# Reading a nanobody interface on a bacterial monooxygenase

A leucine on one of the target's helices offers a greasy foothold beside an acidic aspartate. The target is an antibiotic biosynthesis monooxygenase from Actinomycetes, possibly one domain of it, and the binder is a nanobody. Every complex here is a computer model, and every binding outcome is a prediction drawn from it.

Target sequence: MTEVSTVAVIIAKPGSSAEVERALRDLVEASHAEPGCLHYSLHRGLPDPNLFFTVEKWGSQGDLDAHLGSSHVAAALTAAGTLLAAPPNIMPAEPLTVGDPDKGVF

Starting nanobody: QVQLQESGGGLVEAGGSLRLSCLGSGLTEPFLWNGWFRQAPGKEREFVASIVWRSGKTNYADSVKGRFTISRDNAKNTVYLQMSSLKPEDTAVYYCAGLGGSEGGVWGQGTQVTVSS

This is the structural model for those sequences.
Amino acid sequence: MTEVSTVAVIIAKPGSSAEVERALRDLVEASHAEPGCLHYSLHRGLPDPNLFFTVEKWGSQGDLDAHLGSSHVAAALTAAGTLLAAPPNIMPAEPLTVGDPDKGVF
Amino acid sequence: QVQLQESGGGLVEAGGSLRLSCLGSGLTEPFLWNGWFRQAPGKEREFVASIVWRSGKTNYADSVKGRFTISRDNAKNTVYLQMSSLKPEDTAVYYCAGLGGSEGGVWGQGTQVTVSS
């Protein structure tokens, strides 16, 4: 099974960042309960606090598919969908292992 | 550029059926996730159904389980929502969505469904 990394970019409309963050925090908590979730962290942009992104690691493509089809992803899209400046951008990727494993692997 | 266009909406009597279509154009690769949302007058947009492209795994809002079915036809770049046993509370503008892929996420412009009692 090949691990899959994912970055998702989420941009809140001006004035909606607190509510979008709340929805994203709920999503993070539910995603950590998934057996295929190896990492799932939430980040807010420093120059633009309406920008959020997640850094994610899944045990396999099948585990990412299970996440995308989950009720908690559907709930997050319901709670935040009209509060976003654009639809979320979800970018699955292959991890490329290089350098010091304590710094180059997450 | 990627666009989604809904069709198939209209007026139908309670207990009736409709099939909505969501045609994708400009795609160079499939979306990771496709879904349907709806928005009734004076209400917030709500999730209806989704399908994960690779696995075919589906998810449905409780209010539509057993009555609605999401599906896709990759050869036609089309996602469908088959609606059965329609109720007046299903009256809404229905929007399709695609997330992921080369263009990021895309919303459609909506199609009206009206269920008369």

Numbering runs sequentially along each chain rather than following an antibody scheme. The site spans helical residues such as the target's Asp65, Leu68 and Leu77, plus a loop and strand from Pro87 to Pro92. The nanobody meets it with its three binding loops, CDR1 to CDR3, and several framework side chains.

All changes are in the nanobody. Each mutant is built from and compared with the best design so far, called the reference.

## 1. What happens with Val52→Lys and Gly105→Phe?

The mutant ranks far worse. Val52 in CDR2 rests against the target's Asp65 and Leu68, while Gly105 in CDR3 grazes its Pro87 and Pro88. Lysine might pair with aspartate, and phenylalanine might stack on proline, but no reliable binding arrangement emerges. Either larger side chain could be crowding the interface.

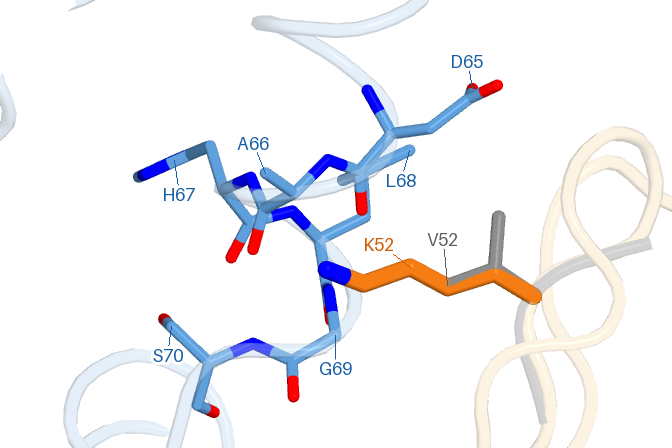
Val52→Lys is laid onto the earlier pose near Asp65 and Leu68, with the old side chain gray, the new one orange and target residues blue. In every panel, a dashed line is a polar contact in that particular model; only those that persist from model to model count as bonds in the text.

## 2. How do Lys57→Arg and Gly101→Ser fare?

This pair ranks better and becomes the reference. In CDR2, Lys57 has no lasting contact, whereas arginine lies against the target's Gly69. In CDR3, Ser101 brushes the target's Asn89 as well as the Ile90 that glycine skims. Arginine's broad, flat tip may suit the helix surface, though either change could supply the gain.

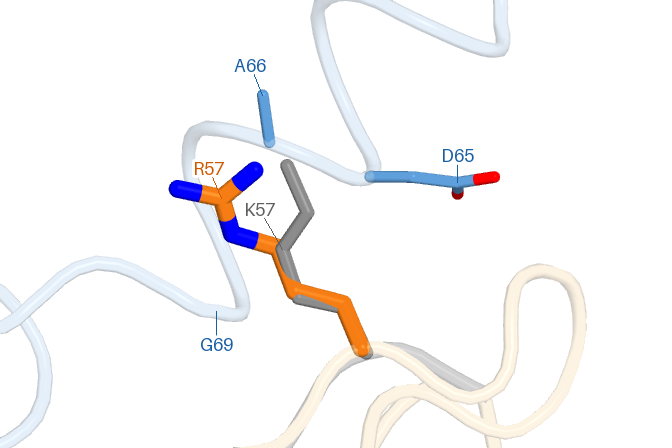
Lys57→Arg is shown beside the target's Asp65, Ala66 and Gly69.

## 3. What follows from Leu99→Phe and Gly105→Leu?

The result ranks far worse. Leu99 in CDR3 sits against the target's Leu77 and Ile90, a natural hydrophobic match. Both changes add nonpolar bulk, yet the model cannot place the nanobody with confidence, which suggests that shape matters as well as greasiness.

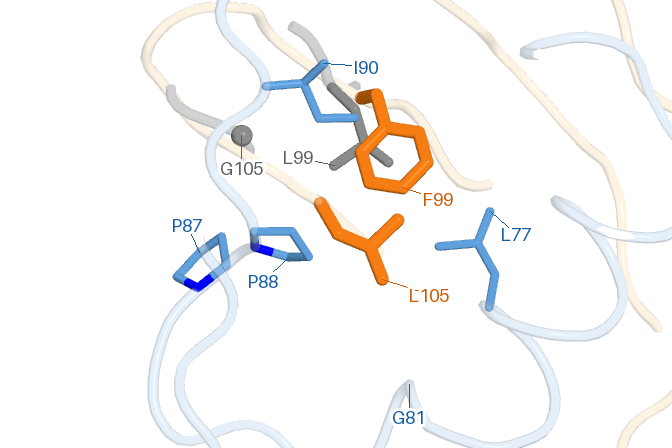
Leu99→Phe and Gly105→Leu appear with the target's Leu77, Pro87, Pro88 and Ile90.

## 4. How does the target respond to Ser55→His and Gly100→Phe?

Together they rank far worse. Ser55 in CDR2 touches the target's Asp65, and Gly100 in CDR3 just reaches its Ile90. With rings replacing these small residues, no dependable pose remains to show which one causes trouble.

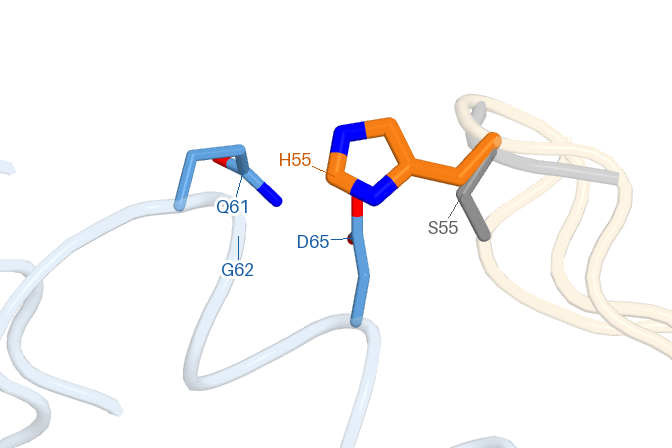
Ser55→His is laid onto the earlier pose near the target's Gln61, Gly62 and Asp65.

## 5. What about Leu99→Tyr with Val106→Ile?

This mutant ranks far worse, and its placement is uncertain. Tyrosine brings a ring and a hydroxyl to leucine's spot against the target's Leu77 and Ile90. Isoleucine adds one carbon in CDR3, where valine skims the target's Pro87. The more drastic change at 99 is the likelier cause.

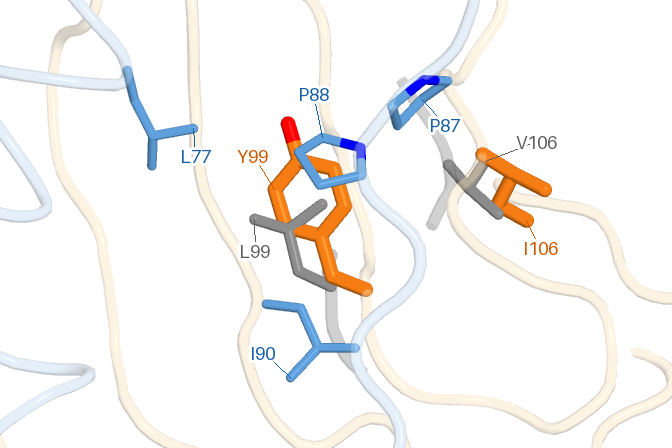
Leu99→Tyr and Val106→Ile are drawn with the target's Leu77, Pro87, Pro88 and Ile90.

## 6. Where do Val52→Ile and Gly100→Tyr lead?

They lead to a design that ranks far worse, with no trustworthy pose. Isoleucine keeps valine's branched, nonpolar character beside the target's Leu68, while tyrosine puts a ring where glycine skirts its Ile90. CDR3 may need glycine's flexibility here, though the isoleucine cannot be cleared.

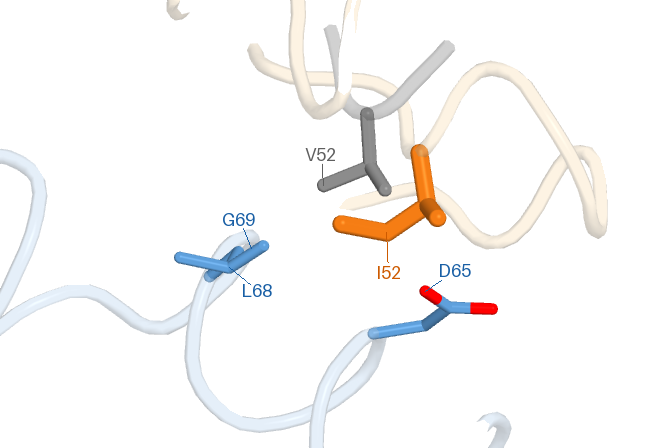
Val52→Ile is shown near the target's Asp65, Leu68 and Gly69.

## 7. What do Trp53→Ser and Ser102→Pro do?

The mutant ranks better, so both changes carry forward. Neither position, 53 in CDR2 or 102 in CDR3, holds a steady target contact before or after, so contacts do not explain the gain. Proline may stiffen its loop, or losing tryptophan may let CDR2 settle.

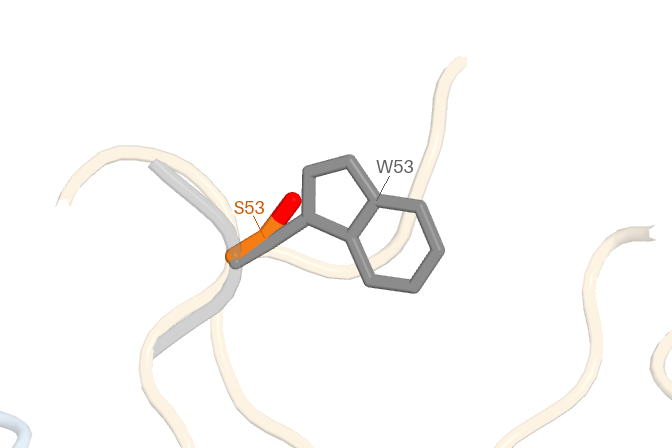
Trp53→Ser is shown with no target residue close enough to draw.

## 8. How do Arg54→Leu and Asn59→Gln compare?

These CDR2 changes rank about the same, and the reference stays. Leu54 still touches the target's Gln61 and Asp65, but a backbone hydrogen bond replaces arginine's salt bridge to Asp65. Asn59 hydrogen-bonds to the target's Ser70 backbone; glutamine bonds to the Gly69 backbone instead and leans on Ser70 and Ser71.

The nanobody's Ser55 also gains hydrogen bonds to Asp65, and its Phe47 gains contact with the target's Thr78. These additions may offset the lost charge pair.

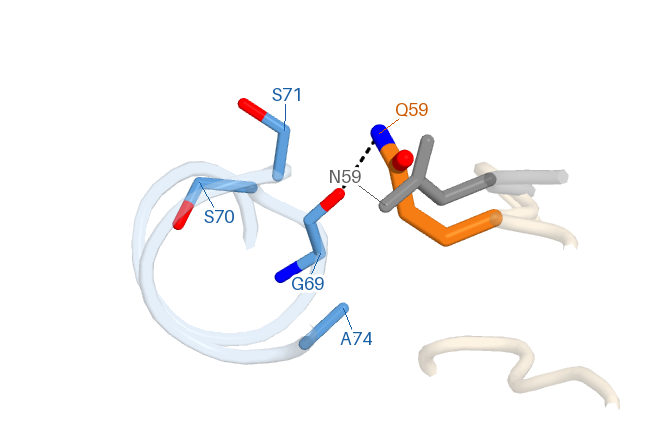
Asn59→Gln appears beside the target's Gly69, Ser70 and Ser71.

## 9. What comes of Asn59→Gly and Gly104→Ser?

The pair ranks far worse. Gly59 gives up the hydrogen bond to the target's Ser70 and offers nothing in return. Ser104 in CDR3 merely brushes the target's Asn89, as glycine does. The nanobody's Leu99 gains the target's Pro88, but Leu32 in CDR1 loses its Leu68, hinting at a disturbed fit.

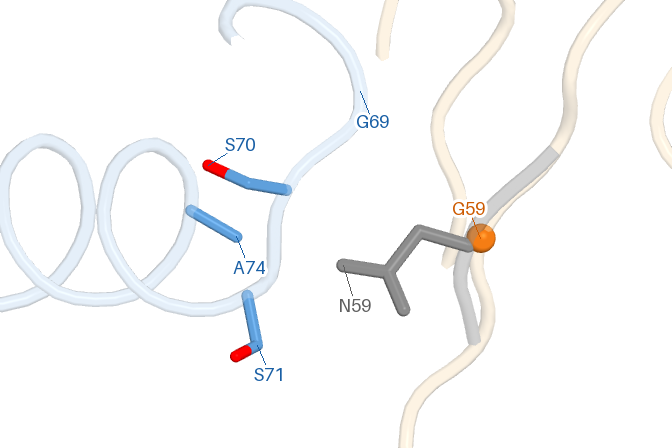
Asn59→Gly is drawn with the target's Gly69, Ser70 and Ser71.

## 10. And Asn59→Leu with Val106→Ile?

This combination ranks better and is the new reference. Leucine trades the hydrogen bond to the target's Ser70 for packing against Ser71, so that bond appears dispensable. Ile106 skims the target's Pro87 just as valine does. The changes share credit, and isoleucine's presence here strengthens the case against Tyr99 in mutant 5.

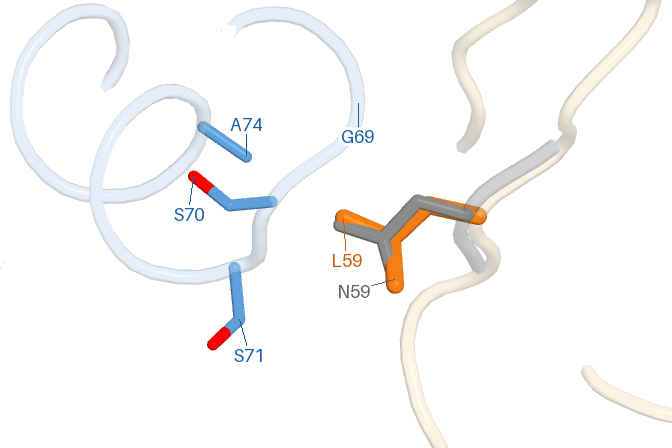
Asn59→Leu is shown against the target's Ser70, Ser71 and Ala74.

## 11. What is the effect of Val52→Tyr and Leu99→Pro?

The mutant ranks far worse. Tyr52 keeps the target's Asp65 and Leu68, adds Leu64 and Pro92, and hydrogen-bonds to Gln61. Pro99, however, abandons the target's Leu77 and Ile90 and only grazes Asn89.

The pose shifts: the nanobody's Leu32 and Trp33 leave Leu68, Trp33 moves onto the target's Pro88 and Ile90, and the nanobody's Glu44 forms a salt bridge with the target's Lys13. The new contacts apparently cannot replace the original hydrophobic fit.

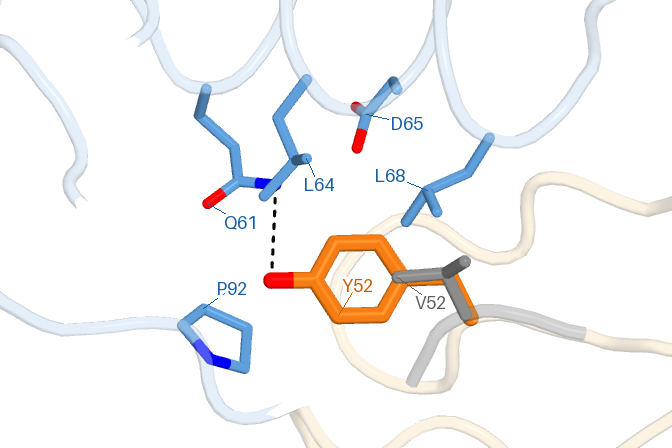
Val52→Tyr is shown near the target's Gln61, Asp65 and Leu68, with the old binder laid onto the new pose.

## 12. How do Arg57→His and Gly105→Phe turn out?

They rank far worse. Arg57, by now resting on the target's Ala66, gives way to a histidine on Gly69. Phe105 covers the target's Leu77, Pro87 and Pro88, with a backbone hydrogen bond to Pro88. Meanwhile the nanobody's Leu32, Arg45 and Leu99 lose the target's Leu68, Thr82 and Leu77, respectively. The ring may be winning its contacts by displacing others.

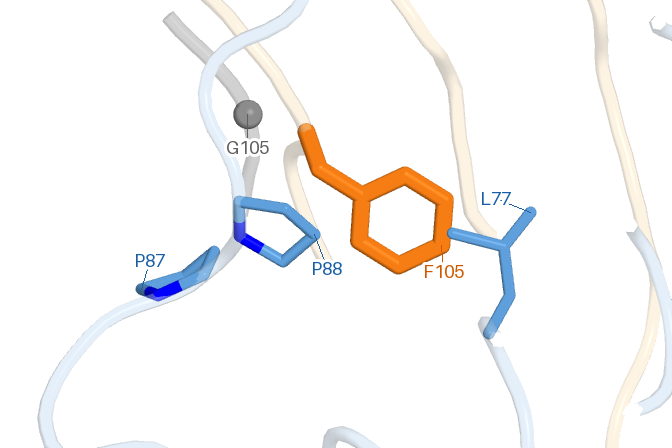
Gly105→Phe appears with the target's Leu77, Pro87 and Pro88.

## 13. What do Gly100→Glu and Gly105→Asn bring?

Their mutant ranks far worse and has no convincing pose. The glycines lie lightly against the target's Ile90, Pro87 and Pro88, whose side chains offer no polar partners. Since nonpolar replacements also fare poorly, lack of room or flexibility is a more consistent explanation than polarity.

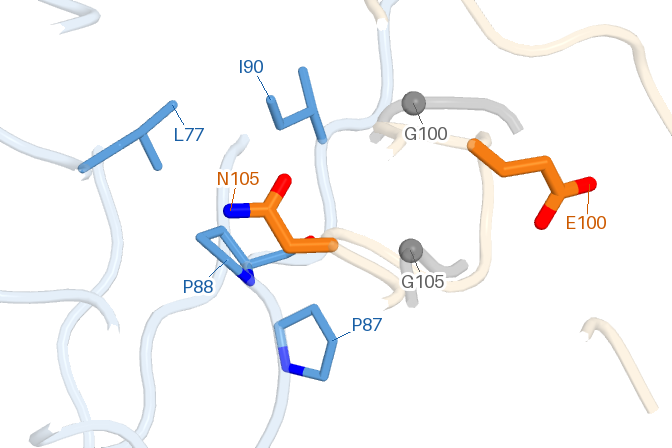
Gly100→Glu and Gly105→Asn are laid onto the earlier pose near the target's Pro87, Pro88 and Ile90.

## 14. Where do Val52→Leu and Leu99→Asp place the design?

It ranks far worse, without a settled arrangement. Leu52 moves the branch point of the side chain facing the target's Asp65 and Leu68. Asp99 would put a charge against its Leu77 and Ile90. Along with the ring and proline variants, this suggests that position 99 needs both leucine's shape and its nonpolar surface.

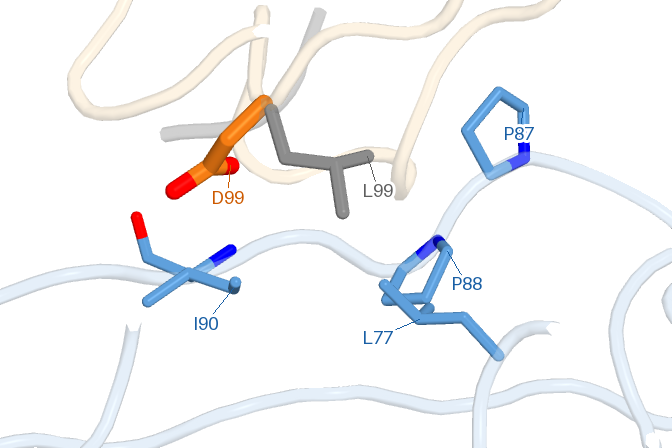
Leu99→Asp is laid onto the earlier pose by the target's Leu77, Pro88 and Ile90.

## 15. What happens when Val52→Arg joins Leu59→Val?

The design ranks far worse, and the model finds no reliable placement. Valine may be too short to keep leucine's contact with the target's Ser71. Arg52 offers a charge to the target's Asp65, but like every replacement tried there it outgrows valine, so space may be the limit.

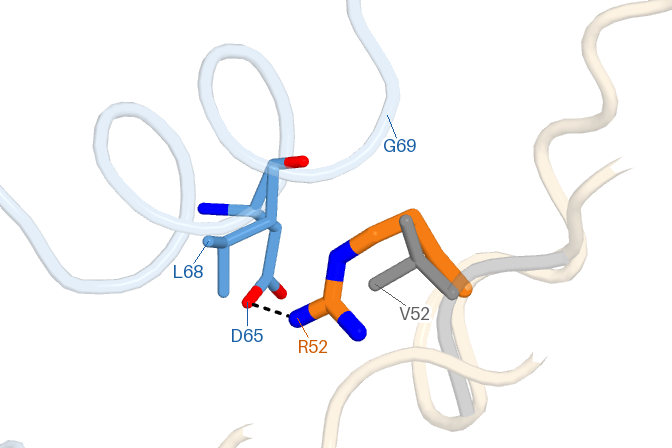
Val52→Arg is drawn near the target's Asp65, Leu68 and Gly69.

## 16. How about Gly104→Thr and Gly105→Leu?

This pair ranks far worse. Light glycine contacts become firmer, with Thr104 on the target's Pro87 and Asn89 and Leu105 on its Pro88. Yet the nanobody's Leu32, Arg45 and Trp107 lose the target's Leu68, Thr82 and Pro87, respectively. A thicker CDR3 may prop the surfaces apart.

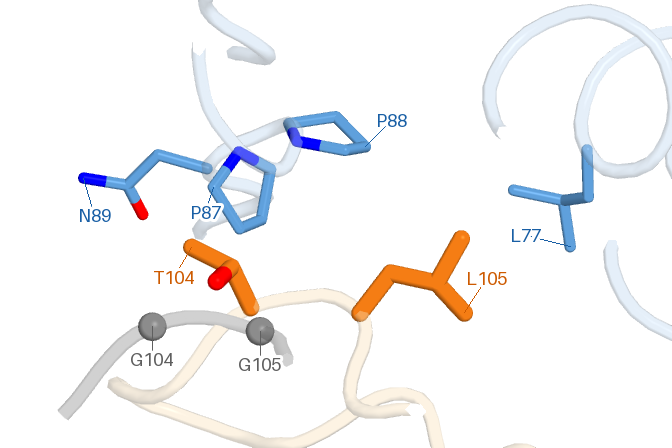
Gly104→Thr and Gly105→Leu are shown with the target's Pro87, Pro88 and Asn89.

## 17. What results from Arg54→Gln and Leu59→Lys?

The outcome ranks far worse. Gln54 keeps the target's Gln61 but loses Asp65, salt bridge included. Lys59 still touches the target's Ser71, though it now carries a charge. Unlike mutant 8, this one gains no hydrogen bonds to Asp65, which may explain the difference.

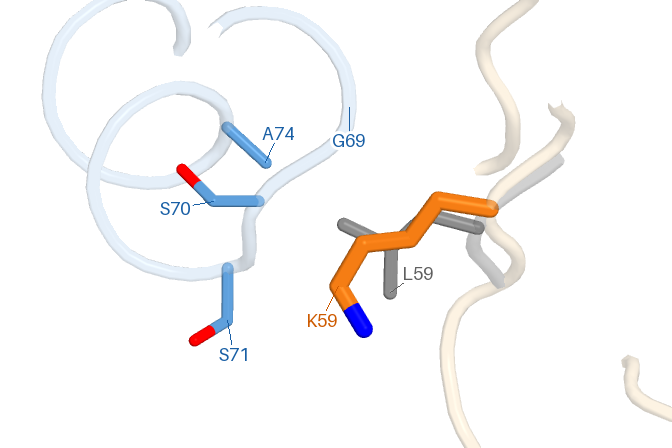
Leu59→Lys appears beside the target's Ser70, Ser71 and Ala74.

## 18. How do Gly104→Tyr and Ile106→Val perform?

They rank far worse. Tyr104 presses on the target's Asn89, which glycine only brushes, while the nanobody's Trp107 loses the target's Pro88. Val106 still skims the target's Pro87. Earlier references carry that valine, so tyrosine is the stronger suspect.

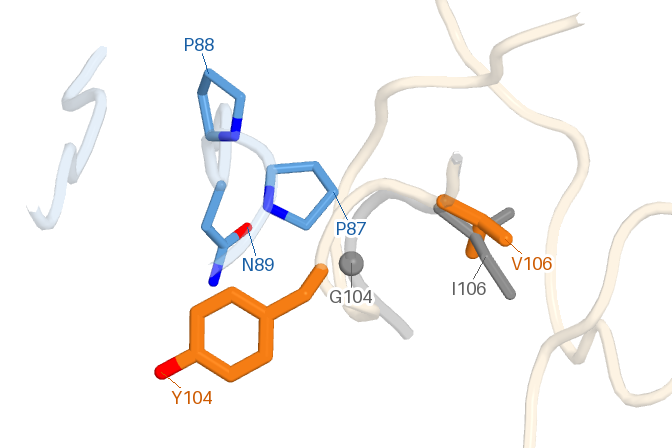
Gly104→Tyr and Ile106→Val are drawn with the target's Pro87, Pro88 and Asn89.

## The resulting design

Mutant 10 is the overall best, ranking far better than the start with a confidently predicted interface. It carries Trp53→Ser, Lys57→Arg, Asn59→Leu, Gly101→Ser, Ser102→Pro and Val106→Ile.

Final nanobody: QVQLQESGGGLVEAGGSLRLSCLGSGLTEPFLWNGWFRQAPGKEREFVASIVSRSGRTLYADSVKGRFTISRDNAKNTVYLQMSSLKPEDTAVYYCAGLGSPEGGIWGQGTQVTVSS

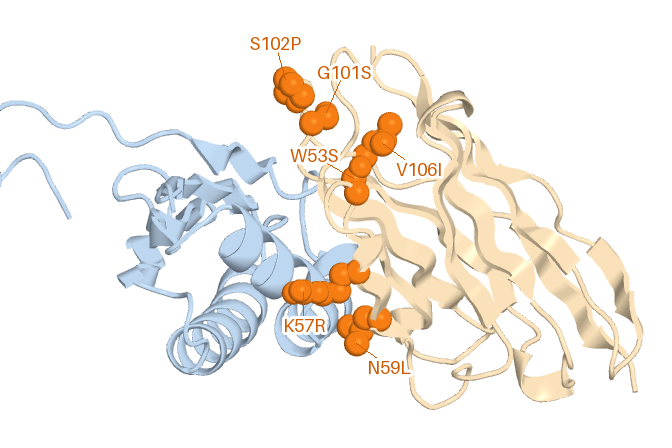
The final complex shows the target in pale blue, the binder in pale orange and side chains that differ from the start as orange spheres.

## What this target wants

The predictions favor a close hydrophobic fit around the target's Leu68 and Leu77. The nanobody's Leu32, Trp33 and compact Val52 cover Leu68, with Trp33 also hydrogen-bonding to its backbone. Trp33, Phe37 and Leu99 meet Leu77, and Leu99 also reaches the target's Ile90. From the framework, Phe47, Arg45 and Trp107 rest on the target's Ala74, Thr82 and Pro87–Pro88, respectively.

Along CDR2, the models favor a salt bridge or hydrogen bonds to the target's Asp65, supplied here by Arg54 with a small Ser55 alongside. Arginine at 57 and an uncharged side chain long enough to reach the target's Ser71 from 59 complete that edge.

The predictions argue against enlarging Val52, replacing Leu99, or adding side chains at the nanobody's Gly100, Gly104 and Gly105. Because the changes come in pairs, these preferences rest on recurring patterns rather than isolated tests. Above all, the models disfavor new contacts that come at the expense of the existing hydrophobic fit.